User: What surface does the binder cover on this target, a Sphingomonadales protein containing a co-chaperone DjlA N-terminal domain?

Target: MTGQPITLQTALIYLMIVVAGADQELQQTEMTRIGQIVRRYPVFEEFNVETMIPAMRDCADILSRDDGLATVFGLIRSAIDADWAETAYCVACDVAAADGSLRTLERRILDTVRSTLGVERLAAAAIERATAARWRRPTADSR

Starting binder: MIFEITLEEISELLYEAAKKHYGDEEAKKLMKSLNENTLKYVENAYQDFQEMIPDSDPNSPSTYKLIVEFAEFFIKFMYFRLKRSKQ

Co-folded model of the target and the binder:
């Protein structure tokens, strides 16, 4: 089972689960954001949503093993080629920003994602800035 | 909807998943730590994902299989998070 090729869409789901799992706080916004991405990103237009929960379970099964995180990143690397690397990084940043900001602790997982996908540092910084701008919340004083 | 999965049923599914994968002692420890907010988290997340599936019958055996699978996902996801937080 492990080590079998996975589709681009399944790899994006695995990526989202890994990023959501890096956060120490259990937040409803993480799962809501994953659903929003699947409903709205064009890469998921032909995705069979009936397979989503099974794919999430399969990811968690792999993660539960010794070396599970490394195995999942290996599957992601194999399934997400250069043409989709920046899209995948957008997806990762959107999930990481689900609580309204990119925090320092989330930086470690995003650095691993960037290097796994082969995204250039300038492109990654641009994506991060765009993500922060998109999800910026008004403060009580600036309303 | 005349029948919705209850928080008690979600709790039972989480216990069975935890017992299956981590053993009875760990599952009992998890059940003592669960609160209503965590159970509602599971309920809400599952409902969001289920609503993406067209023409689902919430009372069908195939729909019940999905909540069982989601409970298994959630237990393993929680333990993955806990393992990372100790590193």
């Amino acid at each position: 089972m492990t080590g079998q090729p996975i589709t681009l869409q399944t790899a994006l789901i695995y990526l989202m689960i890994v990023v959501a799992g890096a956060d120490q706080e259990l937040q409803q916004t993480e799962m809501t954001r994953i659903g929003q991405i699947v409903r709205r990103y064009p890469v998921f237009e032909e995705f069979n949503v009936e397979t989503m929960i099974p794919a999430m379970r399969d990811c968690a099964d792999i993660l539960s093993r010794d070396d599970g995180l490394a195995t999942v990143f290996g599957l992601i690397r194999s399934a997400i080629d250069a043409d989709w690397a920046e899209t995948a990084y957008c997806v990762a940043c959107d999930v990481a920003a689900a609580d309204g900001s990119l925090r320092t602790l989330e930086r470690r997982i995003l650095d691993t994602v960037r290097s796994t996908l082969g995204v250039e540092r300038l492109a990654a910084a641009a994506i991060e800035r765009a993500t922060a701008a998109r999800w910026r919340r008004p403060t009580a004083d600036s309303r | 909807m005349i029948f919705e999965i209850t928080l008690e049923e979600i709790s039972e599914l989480l216990y069975e998943a935890a017992k299956k994968h981590y053993g009875d002692e760990e599952a009992k420890k998890l059940m003592k730590s669960l609160n209503e907010n965590t159970l509602k988290y599971v309920e809400n997340a599952y409902q969001d994902f289920q609503e993406m599936i067209p023409d689902s019958d919430p009372n069908s055996p195939s729909t019940y299989k999905l909540i069982v699978e989601f409970a298994e996902f959630f237990i393993k996801f929680m333990y993955f998070r806990l393992k990372r937080s100790k590193q």

Model: It covers a largely helical face, where the target's I17, M31, I53 and M56 offer nonpolar surface beside the D23–Q27 loop and the charged R57 and D61. The binder meets it mainly with its third and fourth helices. All structures and outcomes here are computed estimates, untested by experiment.

User: The first step is Y41W/F80A in the binder. How does it fare?

Model: It ranks worse than the start, which remains the working design. W41 still lies along the target's L26–Q28 and M31, but A80 loses the phenylalanine's contacts with target G21 and L69. Lost nonpolar coverage is a plausible cause, though neither replacement is tested alone.

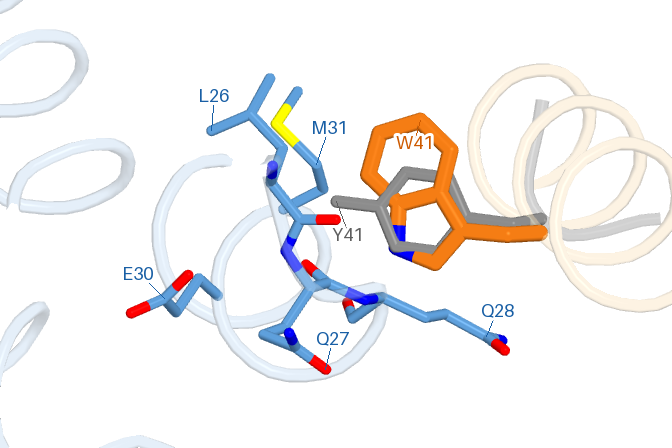
Y41W near target L26, Q27, Q28 and M31, with the old side chain gray, the new one orange and target residues blue. Here and below, any dashes link polar atoms that lie close in one sampled model; the discussion ignores those that don't recur across predictions.

User: What about E69Q/F80S?

Model: The modelled interface deteriorates. Q69 gives up a salt bridge to target R57, although binder E72 forms one instead. The small, polar S80 touches only target S64, leaving G21, L63 and L69, which again suggests a cost to shrinking this position.

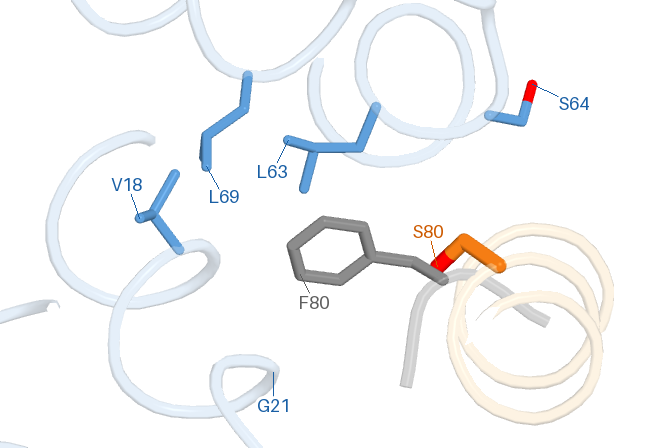
F80S with target G21, L63, S64 and L69.

User: And F80W alone?

Model: It ranks about the same and is not kept. Tryptophan still covers target G21 and L63, though not L69, so another large ring seems an adequate substitute.

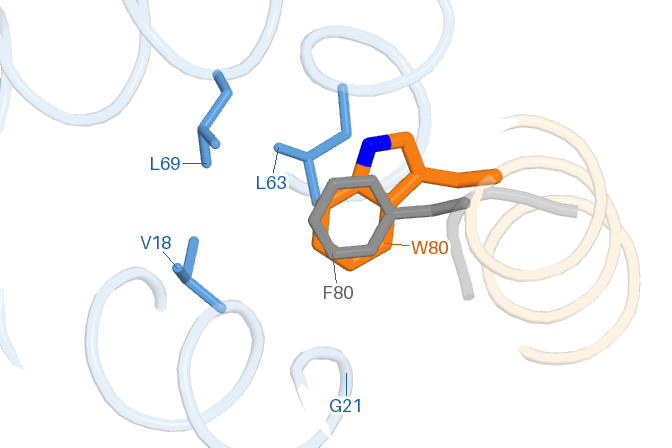
F80W with target V18, G21, L63 and L69.

User: What does L66Q do?

Model: Predicted binding is essentially unchanged, and leucine stays. It rests against target I53, which glutamine only grazes, so that contact appears to matter little.

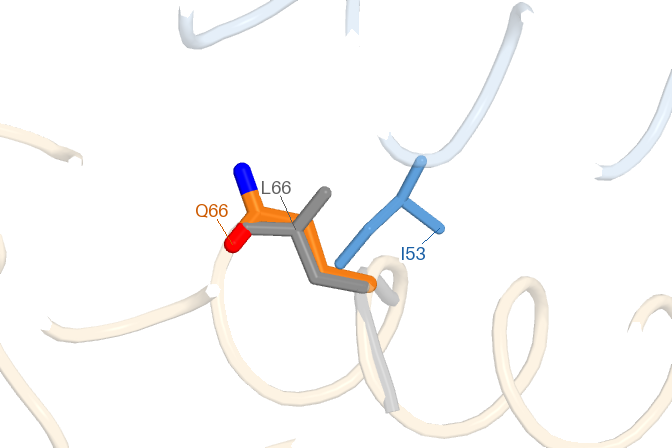
L66Q beside target I53.

User: How about R81Y?

Model: It is predicted to bind more weakly. Binder R81 hydrogen-bonds to the target backbone at A20, D23 and E25 and pairs with E30. Tyrosine bonds to the backbone of Q24 and E25, but probably cannot match arginine's charge and spread of hydrogen-bond donors.

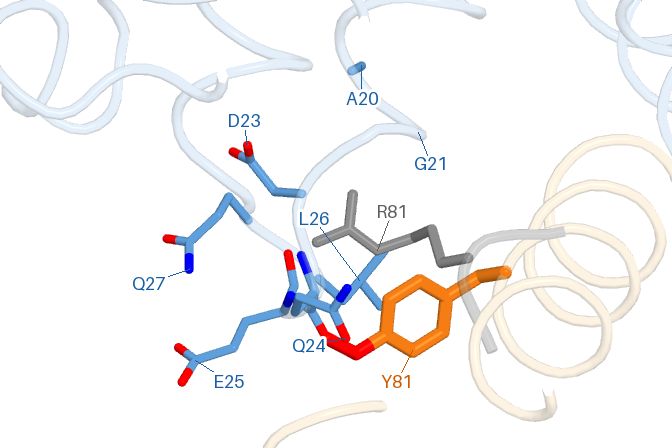
R81Y with target A20, G21 and D23–Q27.

User: What happens with F74P/F77L?

Model: The design ranks far lower, with no reliable placement on the target. Binder F74 had touched target L26, while F77 covered I17, A20, G21 and M31. Proline may disrupt the fourth helix and leucine may underfill the site, but their effects cannot be separated.

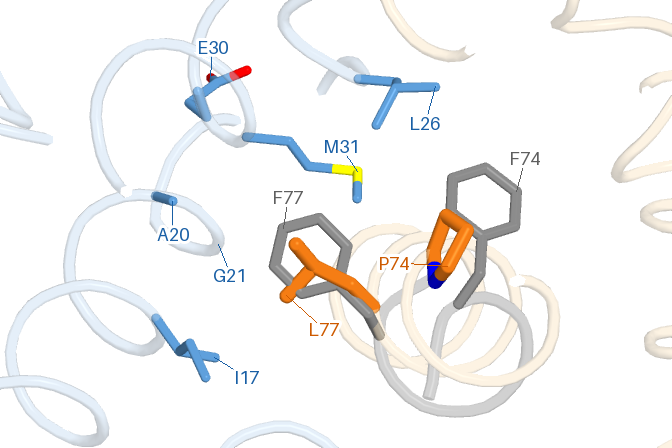
F74P/F77L with target I17, A20, G21, L26 and M31.

User: And I53R/F70I?

Model: This pair ranks worse. The binder's R53 turns a packing contact with target E50 into a salt bridge, and I70 still touches target I53. However, binder Y41 and A45 lose target M31, which may outweigh an exposed charge pair.

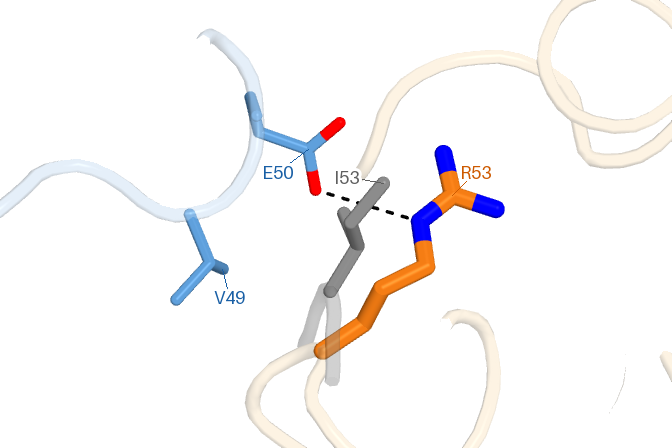
I53R near target V49 and E50.

User: What does Y41N/M52L give?

Model: Predicted binding worsens. Of the tyrosine's partners, target L26–Q28 and M31, the shorter N41 retains only Q28. Binder L52 trades target V38 for G35, keeping R39 and M52. Reduced coverage at 41 could explain this, though either replacement may contribute.

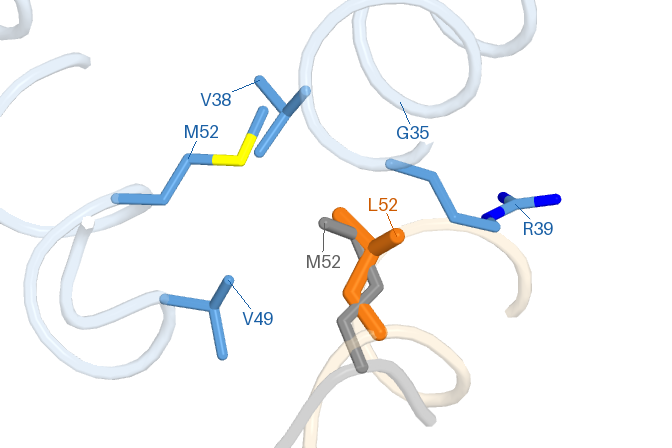
M52L with target G35, V38, R39 and M52.

User: What about R84L?

Model: The modelled interface improves, and this becomes the working design. Arginine only brushed target G21, A22 and L69, whereas leucine settles against A22, L105 and I109. Binder F80 also gains target V18. A nonpolar side chain evidently suits this hydrophobic patch.

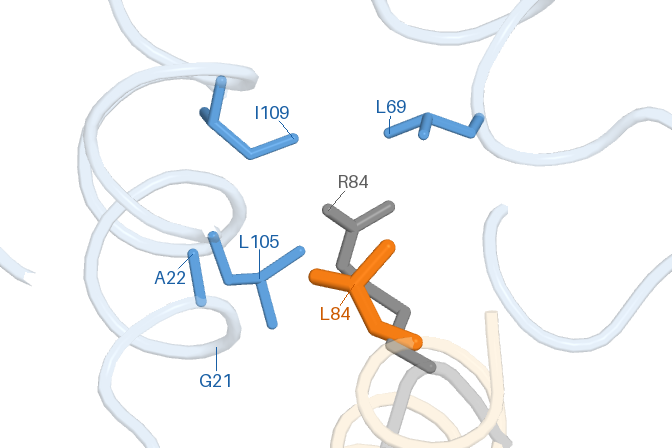
R84L with target A22, L105 and I109.

User: With L84 in place, how does F73Y/M78W do?

Model: It ranks lower. Y73 gains a hydrogen bond to target E30 but loses the phenylalanine's contact with I17, while W78 touches target L26 as methionine did. The hydroxyl may sit poorly in these largely nonpolar surroundings, though W78 could share the cost.

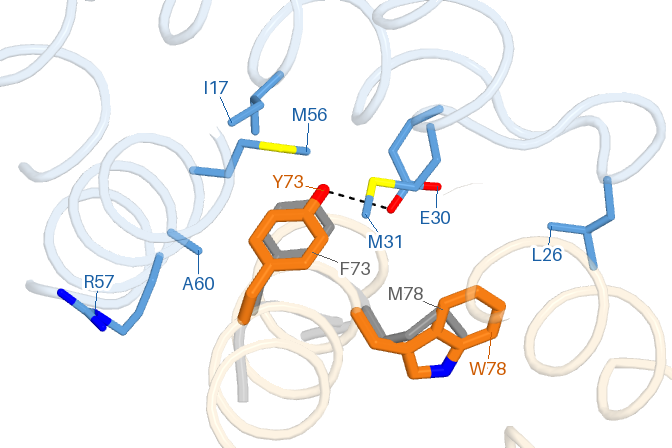
F73Y/M78W with target I17, L26, E30, M31 and M56.

User: And F80Y?

Model: The ranking holds level, so F80 stays. Tyrosine keeps the contacts with target V18, G21, L63 and L69 and adds a hydrogen bond to the V18 backbone. That bond may merely repay the cost of taking the hydroxyl out of water.

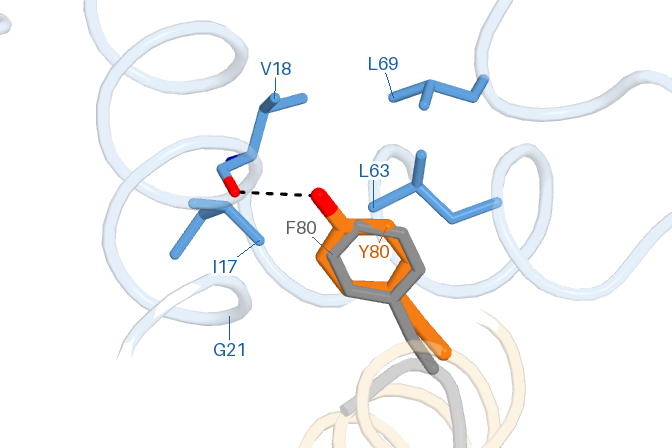
F80Y with target V18, G21, L63 and L69.

User: What comes of N44D/F73I?

Model: It ranks far worse, and the binder's position becomes uncertain. Binder N44 had touched target Q28, while F73 spanned I17, M31, M56, R57 and A60. Isoleucine probably cannot fill that space, but the new charge at 44 may also matter.

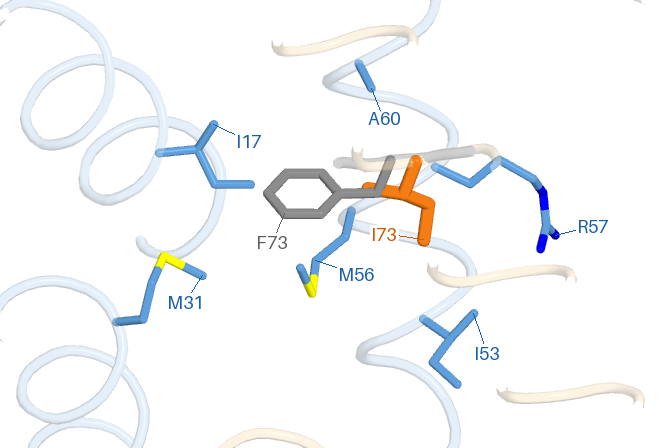
F73I with target I17, M31, M56, R57 and A60.

User: How does Y41D/A45F compare?

Model: It ranks about level and is not adopted. D41 leaves target L26–Q28 and hydrogen-bonds to M31 and T32, close to the like-charged E30. F45 extends beyond alanine's contact with target M31 to G35, M52, I53 and M56, while binder F49 loses M31, I34 and M56. Gains and losses may cancel.

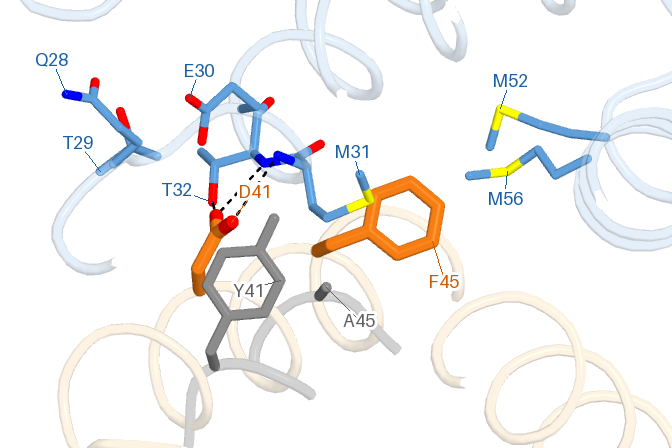
Y41D/A45F with target Q28–T32, M52 and M56.

User: What about F49L/K76F?

Model: It is predicted to bind more tightly, and both replacements join L84 in the working design. F76 gives up lysine's salt bridge to target D61 but lies against R57, A60 and D61. L49 keeps only target I53, losing M31, I34, M52 and M56. The new ring may pack well enough to compensate, but the contacts do not establish which replacement helps.

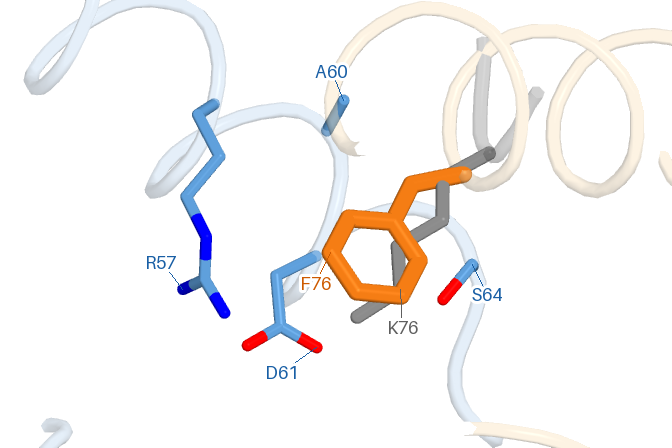
K76F with target R57, A60 and D61.

User: From there, what does M52L/R81F do?

Model: The modelled interface deteriorates sharply. Binder L52 adds contacts with target G35 and R39. F81 lies along the target's Q24–L26, but its ring cannot make arginine's hydrogen bonds to the D23 and Q24 backbone, a likely source of the loss.

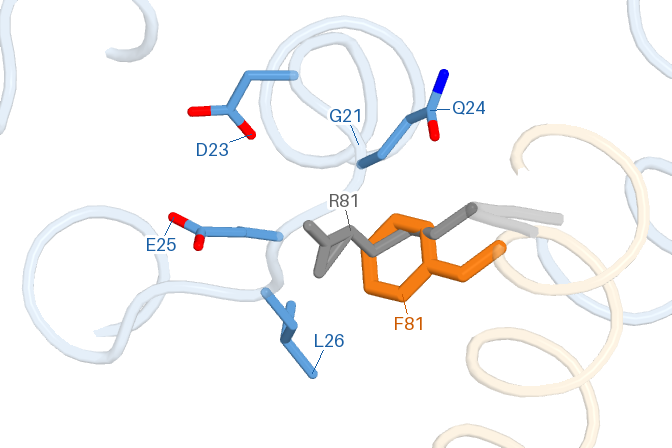
R81F with target G21 and D23–L26.

User: And A45I/R81F?

Model: This also ranks far lower. I45 reaches target Q28 and M31, where alanine now has no steady contact, and binder Y41 gains hydrogen bonds to the target backbone. Yet F81 again lacks arginine's bonds to the loop, while binder F77 loses target A20 and binder F80 loses target V18.

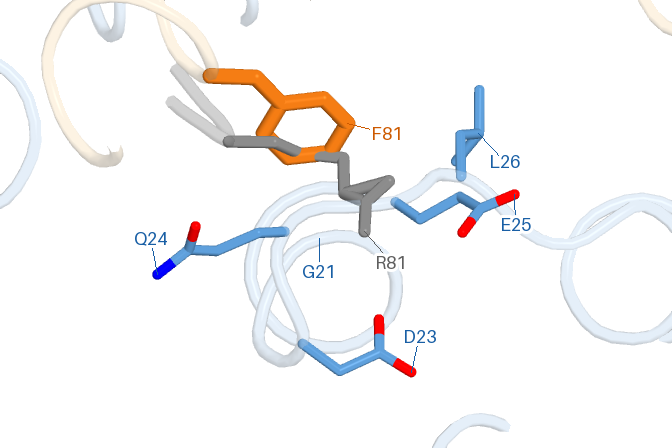
R81F beside target G21, D23, Q24, E25 and L26.

User: How about R81F/K83R?

Model: It is predicted to bind much worse. R83 still touches target S64, shifts lysine's backbone hydrogen bond from R65 to S64 and adds a salt bridge to D66. F81 touches only target Q24 and E25. R81F is never tested alone, but its recurrence in large declines, together with the R81Y result, points to the loss of arginine.

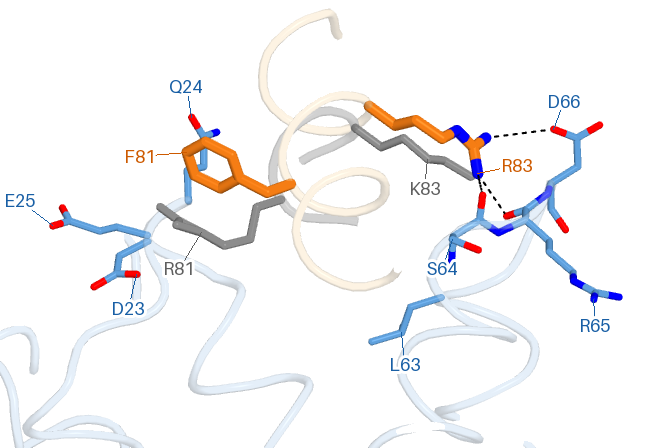
R81F/K83R with target D23–E25 and S64–D66.

User: Which design is best overall?

Model: The one carrying F49L/K76F/R84L, which ranks better than the start and has a confidently modelled interface.

Final binder: MIFEITLEEISELLYEAAKKHYGDEEAKKLMKSLNENTLKYVENAYQDLQEMIPDSDPNSPSTYKLIVEFAEFFIFFMYFRLKLSKQ

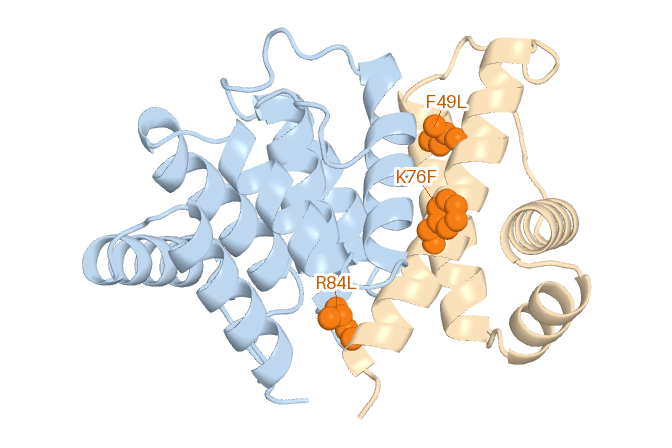
The whole final complex, with the target pale blue, the binder pale orange and side chains that differ from the start as orange spheres.

User: What does this target want from a binder?

Model: The predictions favor a nonpolar face on the binder's fourth helix. F73 and F77 cover the area around target I17 and M31, although their importance is inferred from paired replacements. Position 80 accepts phenylalanine, tyrosine or tryptophan against target G21 and L63, and leucine at 84 suits target A22 and L105. Phenylalanine at 76, against target R57 and A60, is favored together with leucine at 49.

The clearest polar preference is arginine at binder position 81, donating hydrogen bonds to the target's loop around D23. On the third helix, Y41 covers target L26–Q28 and M31, though aspartate is tolerated there alongside F45.

The predictions argue against aromatic rings at 81 and, less directly, against shrinking 73, 77 or 80 or placing proline in the fourth helix. An added hydrogen bond or salt bridge does not by itself ensure better predicted binding.